This site posed the problem of pairing a binder with a largely helical surface where aspartates and glutamates lay close beside aromatic and aliphatic side chains. Covering such nonpolar groups can be favorable, but stripping water from a neighboring carboxylate is costly unless it finds a polar partner.

The target was a VapC family toxin from a type II toxin-antitoxin system of Halobacteria: MSVPDRVVFDIEPIVAHADDEPGSESVEEYLNAITAENATGYISRVNLTEIRYIIARKYDRNVADEYLDWLLDLGLTPVNIEALWDNAAEYVIEYNPSLGDSFALATAEAVDGTLLVGADDDYDDITTVAIERFREDPA

The starting binder was a 116-residue nanobody: QLQLVESGGGLVQAGGSMRLSCAASGSIDGKRMGWHRQAPGKQRELVAAIGKDRILYDDSVKGRFTISRDNTKNTVYLQMNSLKVEDTAVYYCARVDFPGGLRYYWGQGTQVTVSS

Predicted structure:
């Protein structure tokens, strides 16, 4: 399997994986490449915060703690807010994404990586970062 | 299918030590394994988990409990030292299996009772 050398995650692919939604198998391929050291995976601390409370609300705190620990154990590299915040603000100003999405975009730019996104077209106008989709539009 | 069988529980005095074992019916190599506990009238809670390269402990047991694994014997251990009455619970071995969602496979549990 061939995945980008540097992959950046926001909450959508991770939650899709946790919930076994459409595209979960595709996300697994990216995660497997990271485990095998065939790719480097990144995620902002803001997106980790979102995943933690989303999983904790849907399941419980223990599941969220364990899932996040598992993601880090795979080799996913957290990117700290101080490296990202100013550029994330520029993404909000220019494109008006959610705050979480702005940090994901800022992360992809900072690491010269490919942002892994879902099917929606919010990203069609963004040319500053490479984008790959883990799923097509749900039917 | 996958079976997890705990052993080593029983009665122990506060301040004492106990070692729990969890034998898996299949390979645990590369799998995320853990120990959870449930005290009477309380929800099941995480005690410790062990993955490929990381170990996670609940704050209440840090420095007192040690999780370890022997992949050749498909066995996970929990060494419990400096036991407190509050550690009294049924202890469950778990495997967390990804993908396919957040799935837990549980053993039958072993009772640990800490007397004052």

Every structure and every judgment of binding here came from computation rather than experiment. Numbering ran sequentially along each chain, with no antibody scheme. Each candidate was made from the template, meaning the best design up to that point, and compared with it.

The binder with threonine in place of Ala49 was predicted to grip the target less tightly. This CDR2 alanine had only grazed target Glu66. The candidate could not be placed reliably, so crowding by the branched side chain remained a guess.

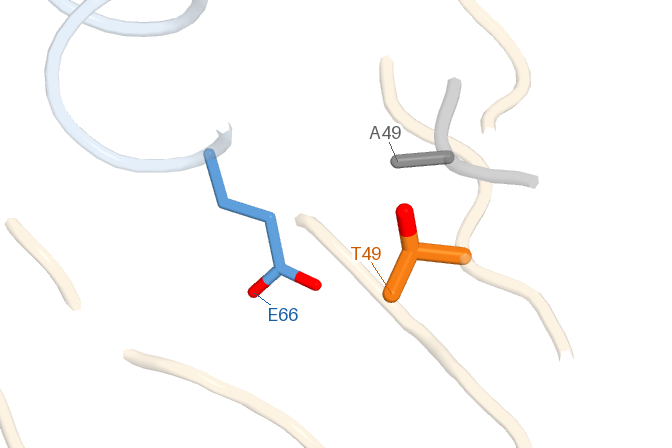
Threonine (orange) in place of Ala49 (gray), with target Glu66 in blue. These views use one predicted model apiece and draw its polar contacts as dashes; some don't hold up in repeat predictions, and the text doesn't count them.

With aspartate in place of Gly100, predicted binding went down. The glycine, in CDR3, had brushed target Asp20. No dependable complex emerged, though repulsion between carboxylates was a plausible cause.

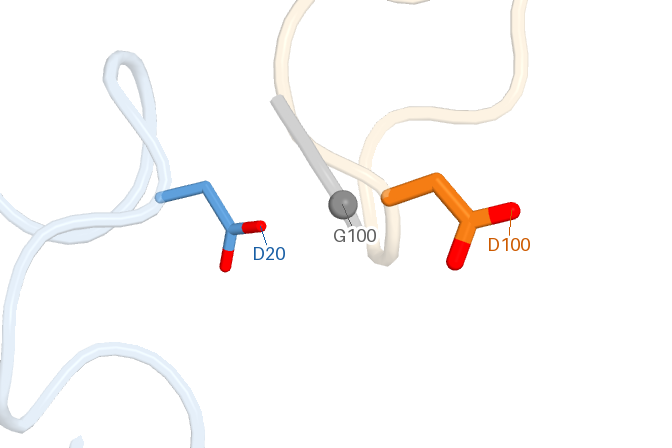
Aspartate in place of Gly100, with target Asp20.

The computed consequence of lysine in place of Arg54 and tyrosine in place of Phe98 was weakened binding. In CDR2, Arg54 had formed a salt bridge with target Asp69, while Phe98 in CDR3 had rested against target Tyr67 and Trp70. Both replacements were conservative, yet the docking became uncertain, and neither could be blamed alone.

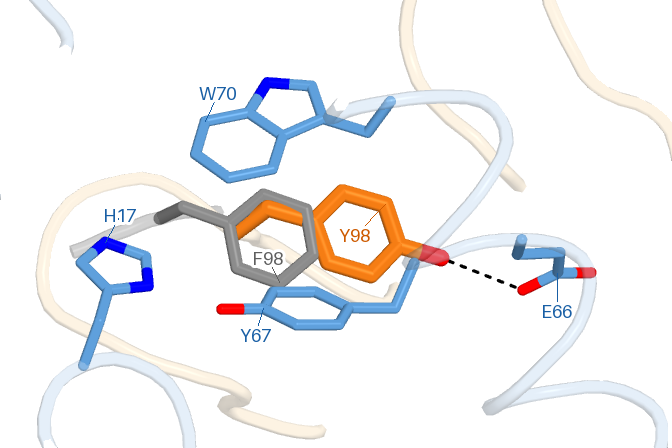
Tyrosine in place of Phe98, with target His17, Glu66, Tyr67 and Trp70.

Lysine in place of Tyr104 was classed as affinity-reducing in the prediction. This CDR3 tyrosine had lain against target Val63 and hydrogen-bonded to Glu66. Lysine offered a complementary charge but gave no trustworthy complex, suggesting that charge could not stand in for the ring and its hydroxyl.

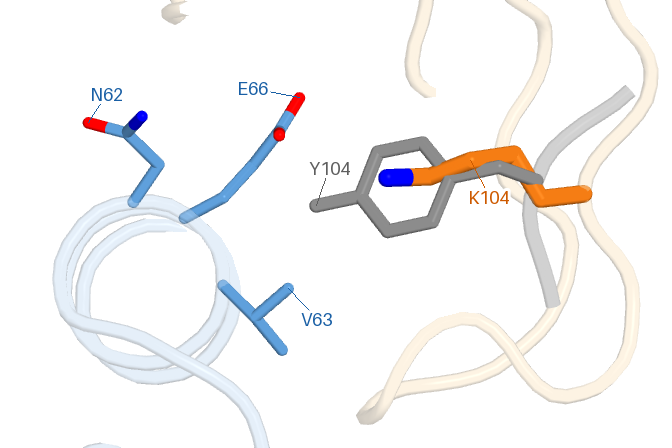
Lysine in place of Tyr104, overlaid on the template's pose, with target Asn62, Val63 and Glu66.

The form with phenylalanine in place of Arg54 was expected to hold the target less tightly. Besides pairing with target Asp69, the arginine had lain along Leu72 and Asp73. A ring could not supply that salt bridge, a likely cost, although the new contacts were unresolved.

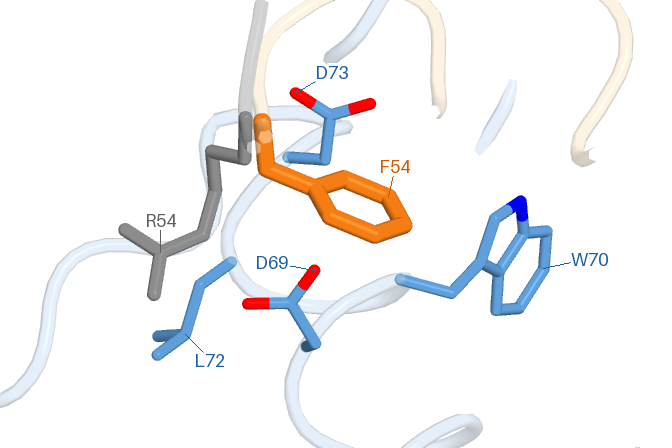
Phenylalanine in place of Arg54, overlaid on the template's pose, with target Asp69, Trp70, Leu72 and Asp73.

With glutamate in place of Phe98 and histidine in place of Tyr104, modelled binding fell. No reliable placement was found. Putting an acid beside target Tyr67 and Trp70 could have hurt, as could shortening the side chain that had reached target Glu66.

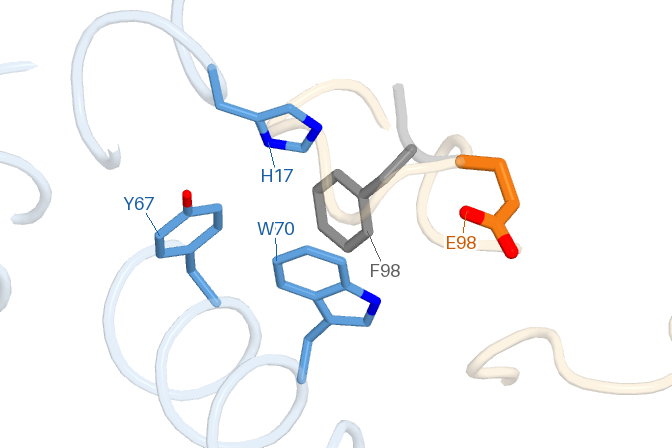
Glutamate in place of Phe98, with target His17, Tyr67 and Trp70.

Histidine in place of Arg32, with asparagine in place of Tyr104, resulted in weaker predicted binding. Arg32, in CDR1, had formed salt bridges with target Glu66 and Asp69 and leaned on Trp70. A shorter, mostly neutral histidine probably could not do the same, but the tyrosine ring was also gone and the geometry was uncertain.

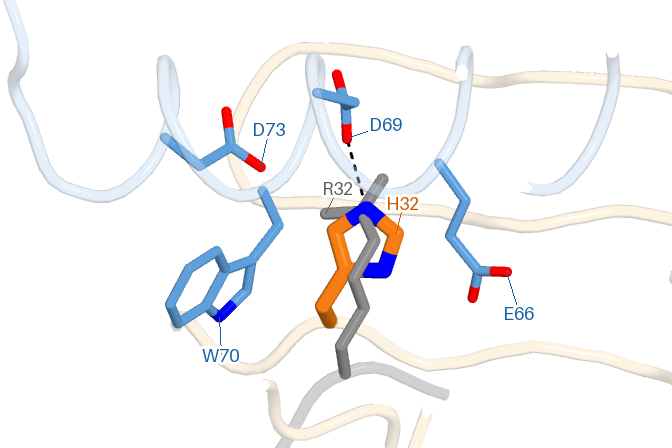
Histidine in place of Arg32, with target Glu66, Asp69, Trp70 and Asp73.

The candidate with lysine in place of Arg54 and proline in place of Phe98 was computed to be strongly affinity-reducing. It yielded no credible complex. The same lysine had accompanied the milder loss with Tyr98, so proline probably added the harm, by removing the aromatic ring or constraining CDR3.

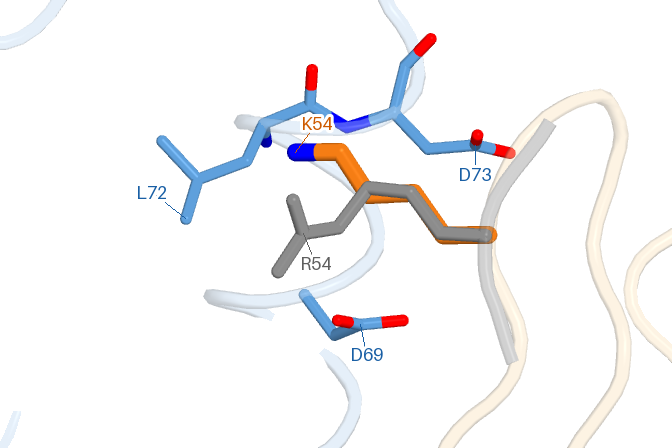
Lysine in place of Arg54, overlaid on the template's pose, with target Asp69, Leu72 and Asp73.

The binder with histidine in place of Arg32 and phenylalanine in place of Tyr104 was predicted to grip less tightly. Keeping a ring at 104 was not enough, perhaps because both replacements removed polar partners of target Glu66, but no firm structure could confirm this. The starting design remained the template.

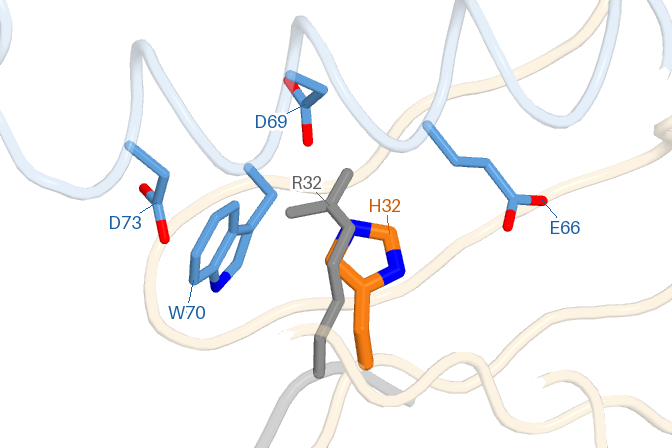
Histidine in place of Arg32, beside target Glu66, Asp69, Trp70 and Asp73.

With phenylalanine in place of Leu102, predicted binding went up sharply. The CDR3 leucine had sat among target Ala18, Tyr59, Val63 and Tyr67. Phenylalanine kept those neighbors and also reached Ile55, although a backbone hydrogen bond to Ala18 was lost. Fuller occupation of this nonpolar pocket apparently outweighed that loss, and the candidate became the template.

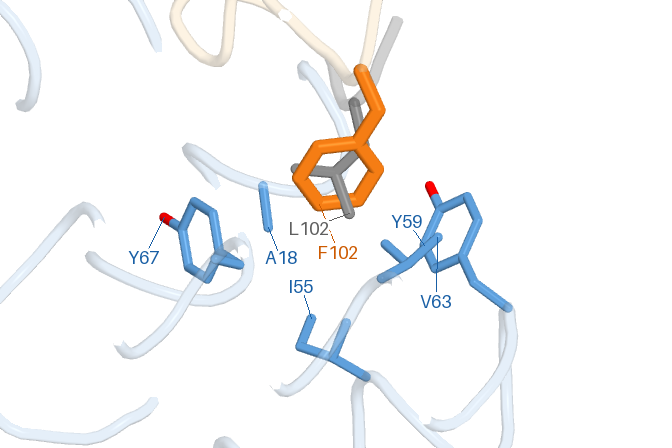
Phenylalanine in place of Leu102, with target Ala18, Ile55, Tyr59, Val63 and Tyr67.

The modelled consequence of leucine in place of Arg32 and isoleucine in place of Phe102 was strengthened binding. Ile102 kept the pocket contacts and restored the backbone bond to target Ala18. Leu32 gave up the arginine's salt bridges and settled against target Val63 and Glu66.

The binder also shifted. Its Arg54 gained a salt bridge to target Glu66, its Leu56 met target Asn62, and its Gly100 backbone bonded to target Glu28, while its Leu46 and Lys52 lost contacts. Neither replacement could be credited alone, and both were carried forward.

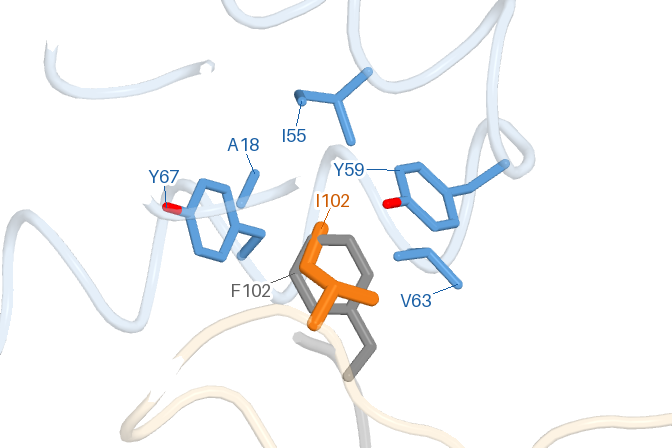
Isoleucine in place of Phe102, with target Ala18, Ile55, Tyr59, Val63 and Tyr67.

Asparagine in place of Pro99, with leucine in place of Ile102, was predicted to be strongly affinity-reducing. Pro99, in CDR3, had pressed against target Trp70, which asparagine scarcely reached. Leu102 kept the same partners as isoleucine, so suspicion fell on losing the proline, though the two replacements were not separated. A new salt bridge from binder Arg103 to target Asp20 did not compensate.

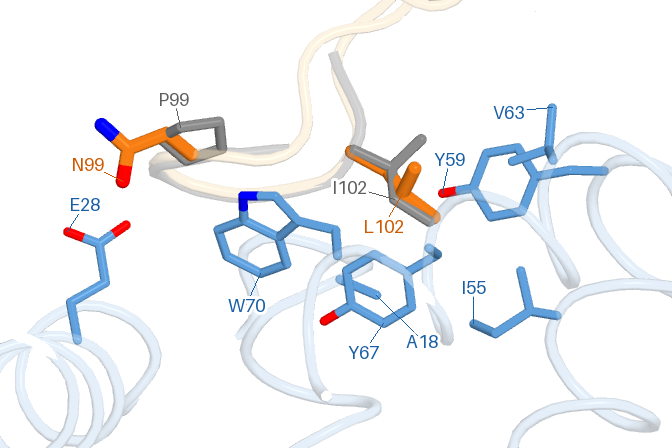
Asparagine in place of Pro99 and leucine in place of Ile102, with target residues including Ala18, Ile55, Tyr67 and Trp70.

The form with serine in place of Gly101 was expected to grip far less tightly. The CDR3 glycine had bonded through its backbone to target His17. Serine bonded to the His17 backbone and touched target Asp20, but binder Pro99 and Gly100 lost their respective contacts with target Trp70 and Glu28. The loop's shape probably depended on glycine here.

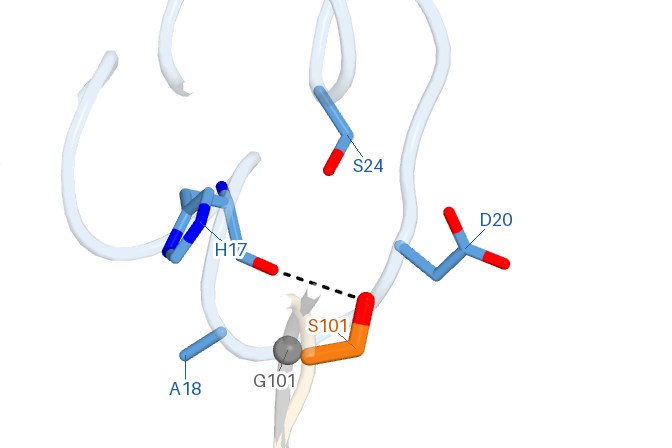
Serine in place of Gly101, with target His17, Ala18, Asp20 and Ser24.

With arginine in place of Phe98 and leucine in place of Pro99, computed binding dropped steeply. Both original residues had covered target Trp70, and Phe98 had also met target Glu66 and Tyr67. The complex was too uncertain to read, but a charge on that aromatic patch and a looser loop were both possible causes.

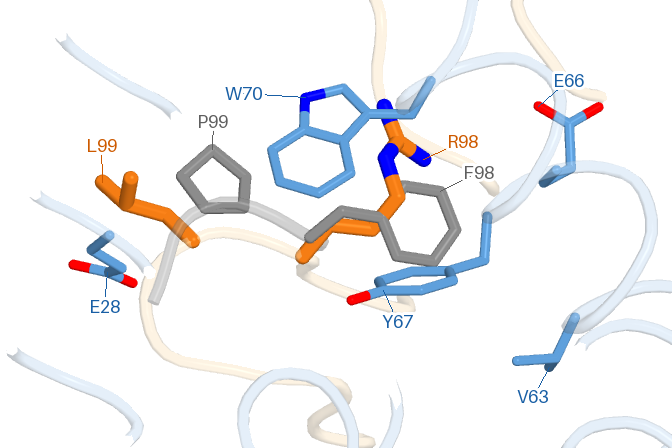
Arginine in place of Phe98 and leucine in place of Pro99, with target residues including Glu66, Tyr67 and Trp70.

Asparagine in place of Ala49 resulted in greatly strengthened predicted binding. Alanine had hardly reached target Asn62, whereas the amide lay against it and hydrogen-bonded to both Asp60 and Asn62. Binder Leu32, Arg54 and Leu56 gained contacts with the same stretch, suggesting that the new bonds drew the surfaces together. This candidate became the template.

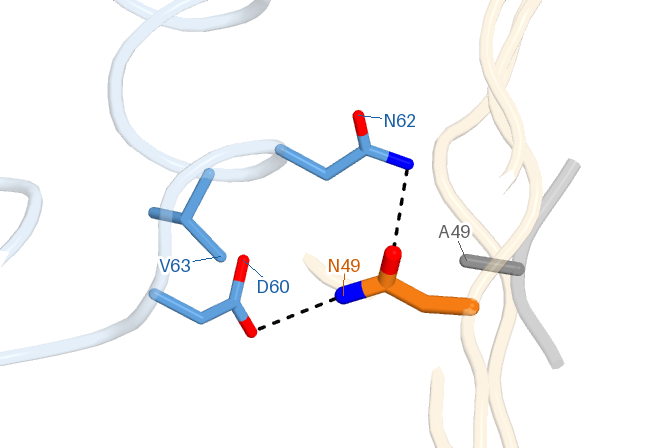
Asparagine in place of Ala49, with target Asp60, Asn62 and Val63.

Tyrosine in place of Leu32 was classed as affinity-reducing in the model. Leucine had fitted against target Asn62, Val63 and Glu66, of which tyrosine kept only Val63. Its new hydrogen bond to target Asp60, and another from the binder's Lys52 backbone to target Glu66, apparently did not repay the lost packing.

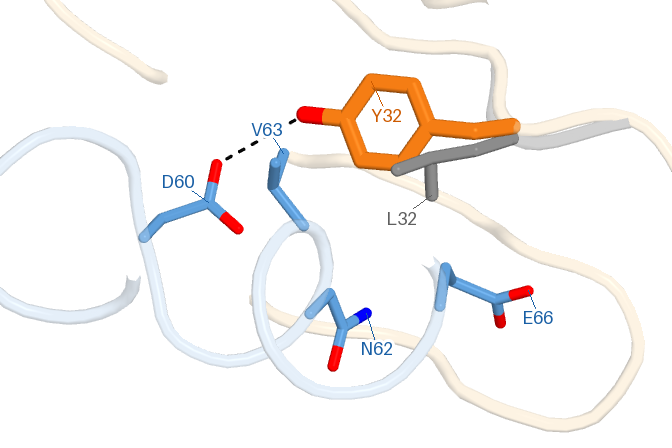
Tyrosine in place of Leu32, with target Asp60, Asn62, Val63 and Glu66.

The binder with threonine in place of Asn49 was predicted to hold the target less tightly. Threonine still touched and hydrogen-bonded to target Asn62 but lost the bond to Asp60. Its shorter side chain probably could not span both partners as the amide had.

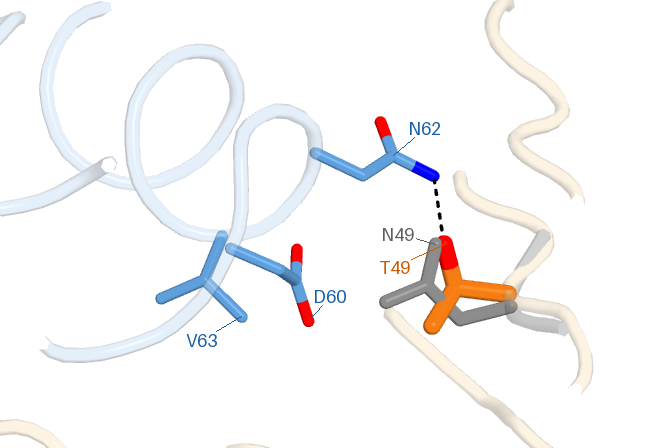
Threonine in place of Asn49, with target Asp60, Asn62 and Val63.

The best-ranked design carried leucine in place of Arg32, asparagine in place of Ala49 and isoleucine in place of Leu102. It had a confidently modelled interface and was predicted to bind far better than the start.

Its sequence was: QLQLVESGGGLVQAGGSMRLSCAASGSIDGKLMGWHRQAPGKQRELVANIGKDRILYDDSVKGRFTISRDNTKNTVYLQMNSLKVEDTAVYYCARVDFPGGIRYYWGQGTQVTVSS

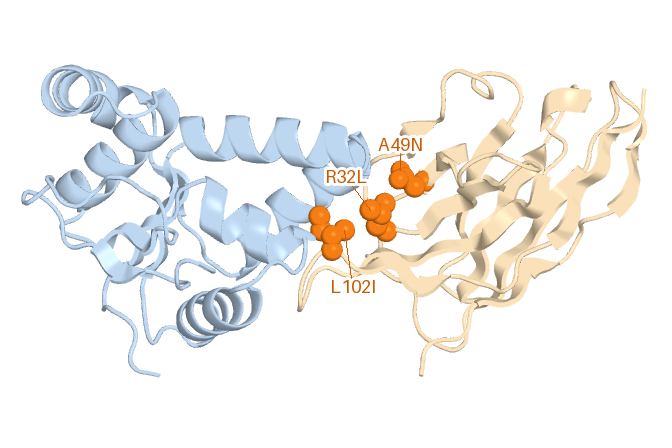
The final complex, with the target pale blue, the binder pale orange and the side chains that differed from the start as orange spheres.

The predictions favored a CDR3 that covered the target's nonpolar surface. Binder position 102 was best served by a hydrophobic side chain reaching target Ile55, ideally while keeping the backbone bond to Ala18. Binder Phe98 and Pro99 suited target Trp70, glycines at 100 and 101 let the backbone bond to the target, and binder Tyr104 ended against target Tyr59. Along the acidic stretch, the predictions favored an amide at binder position 49, leucine at 32, and arginine at 54, which finished in salt bridges with target Asp65, Glu66 and Asp69.

They disfavored aspartate at binder position 100, serine at 101, lysine at 104, threonine at 49, tyrosine at 32 and phenylalanine at 54. Every candidate lacking Phe98 or Pro99 also fared worse, though each carried a second replacement. Where a candidate gained a polar bond but gave up packing at 99, or the leucine's packing at 32, the predictions favored keeping the packing.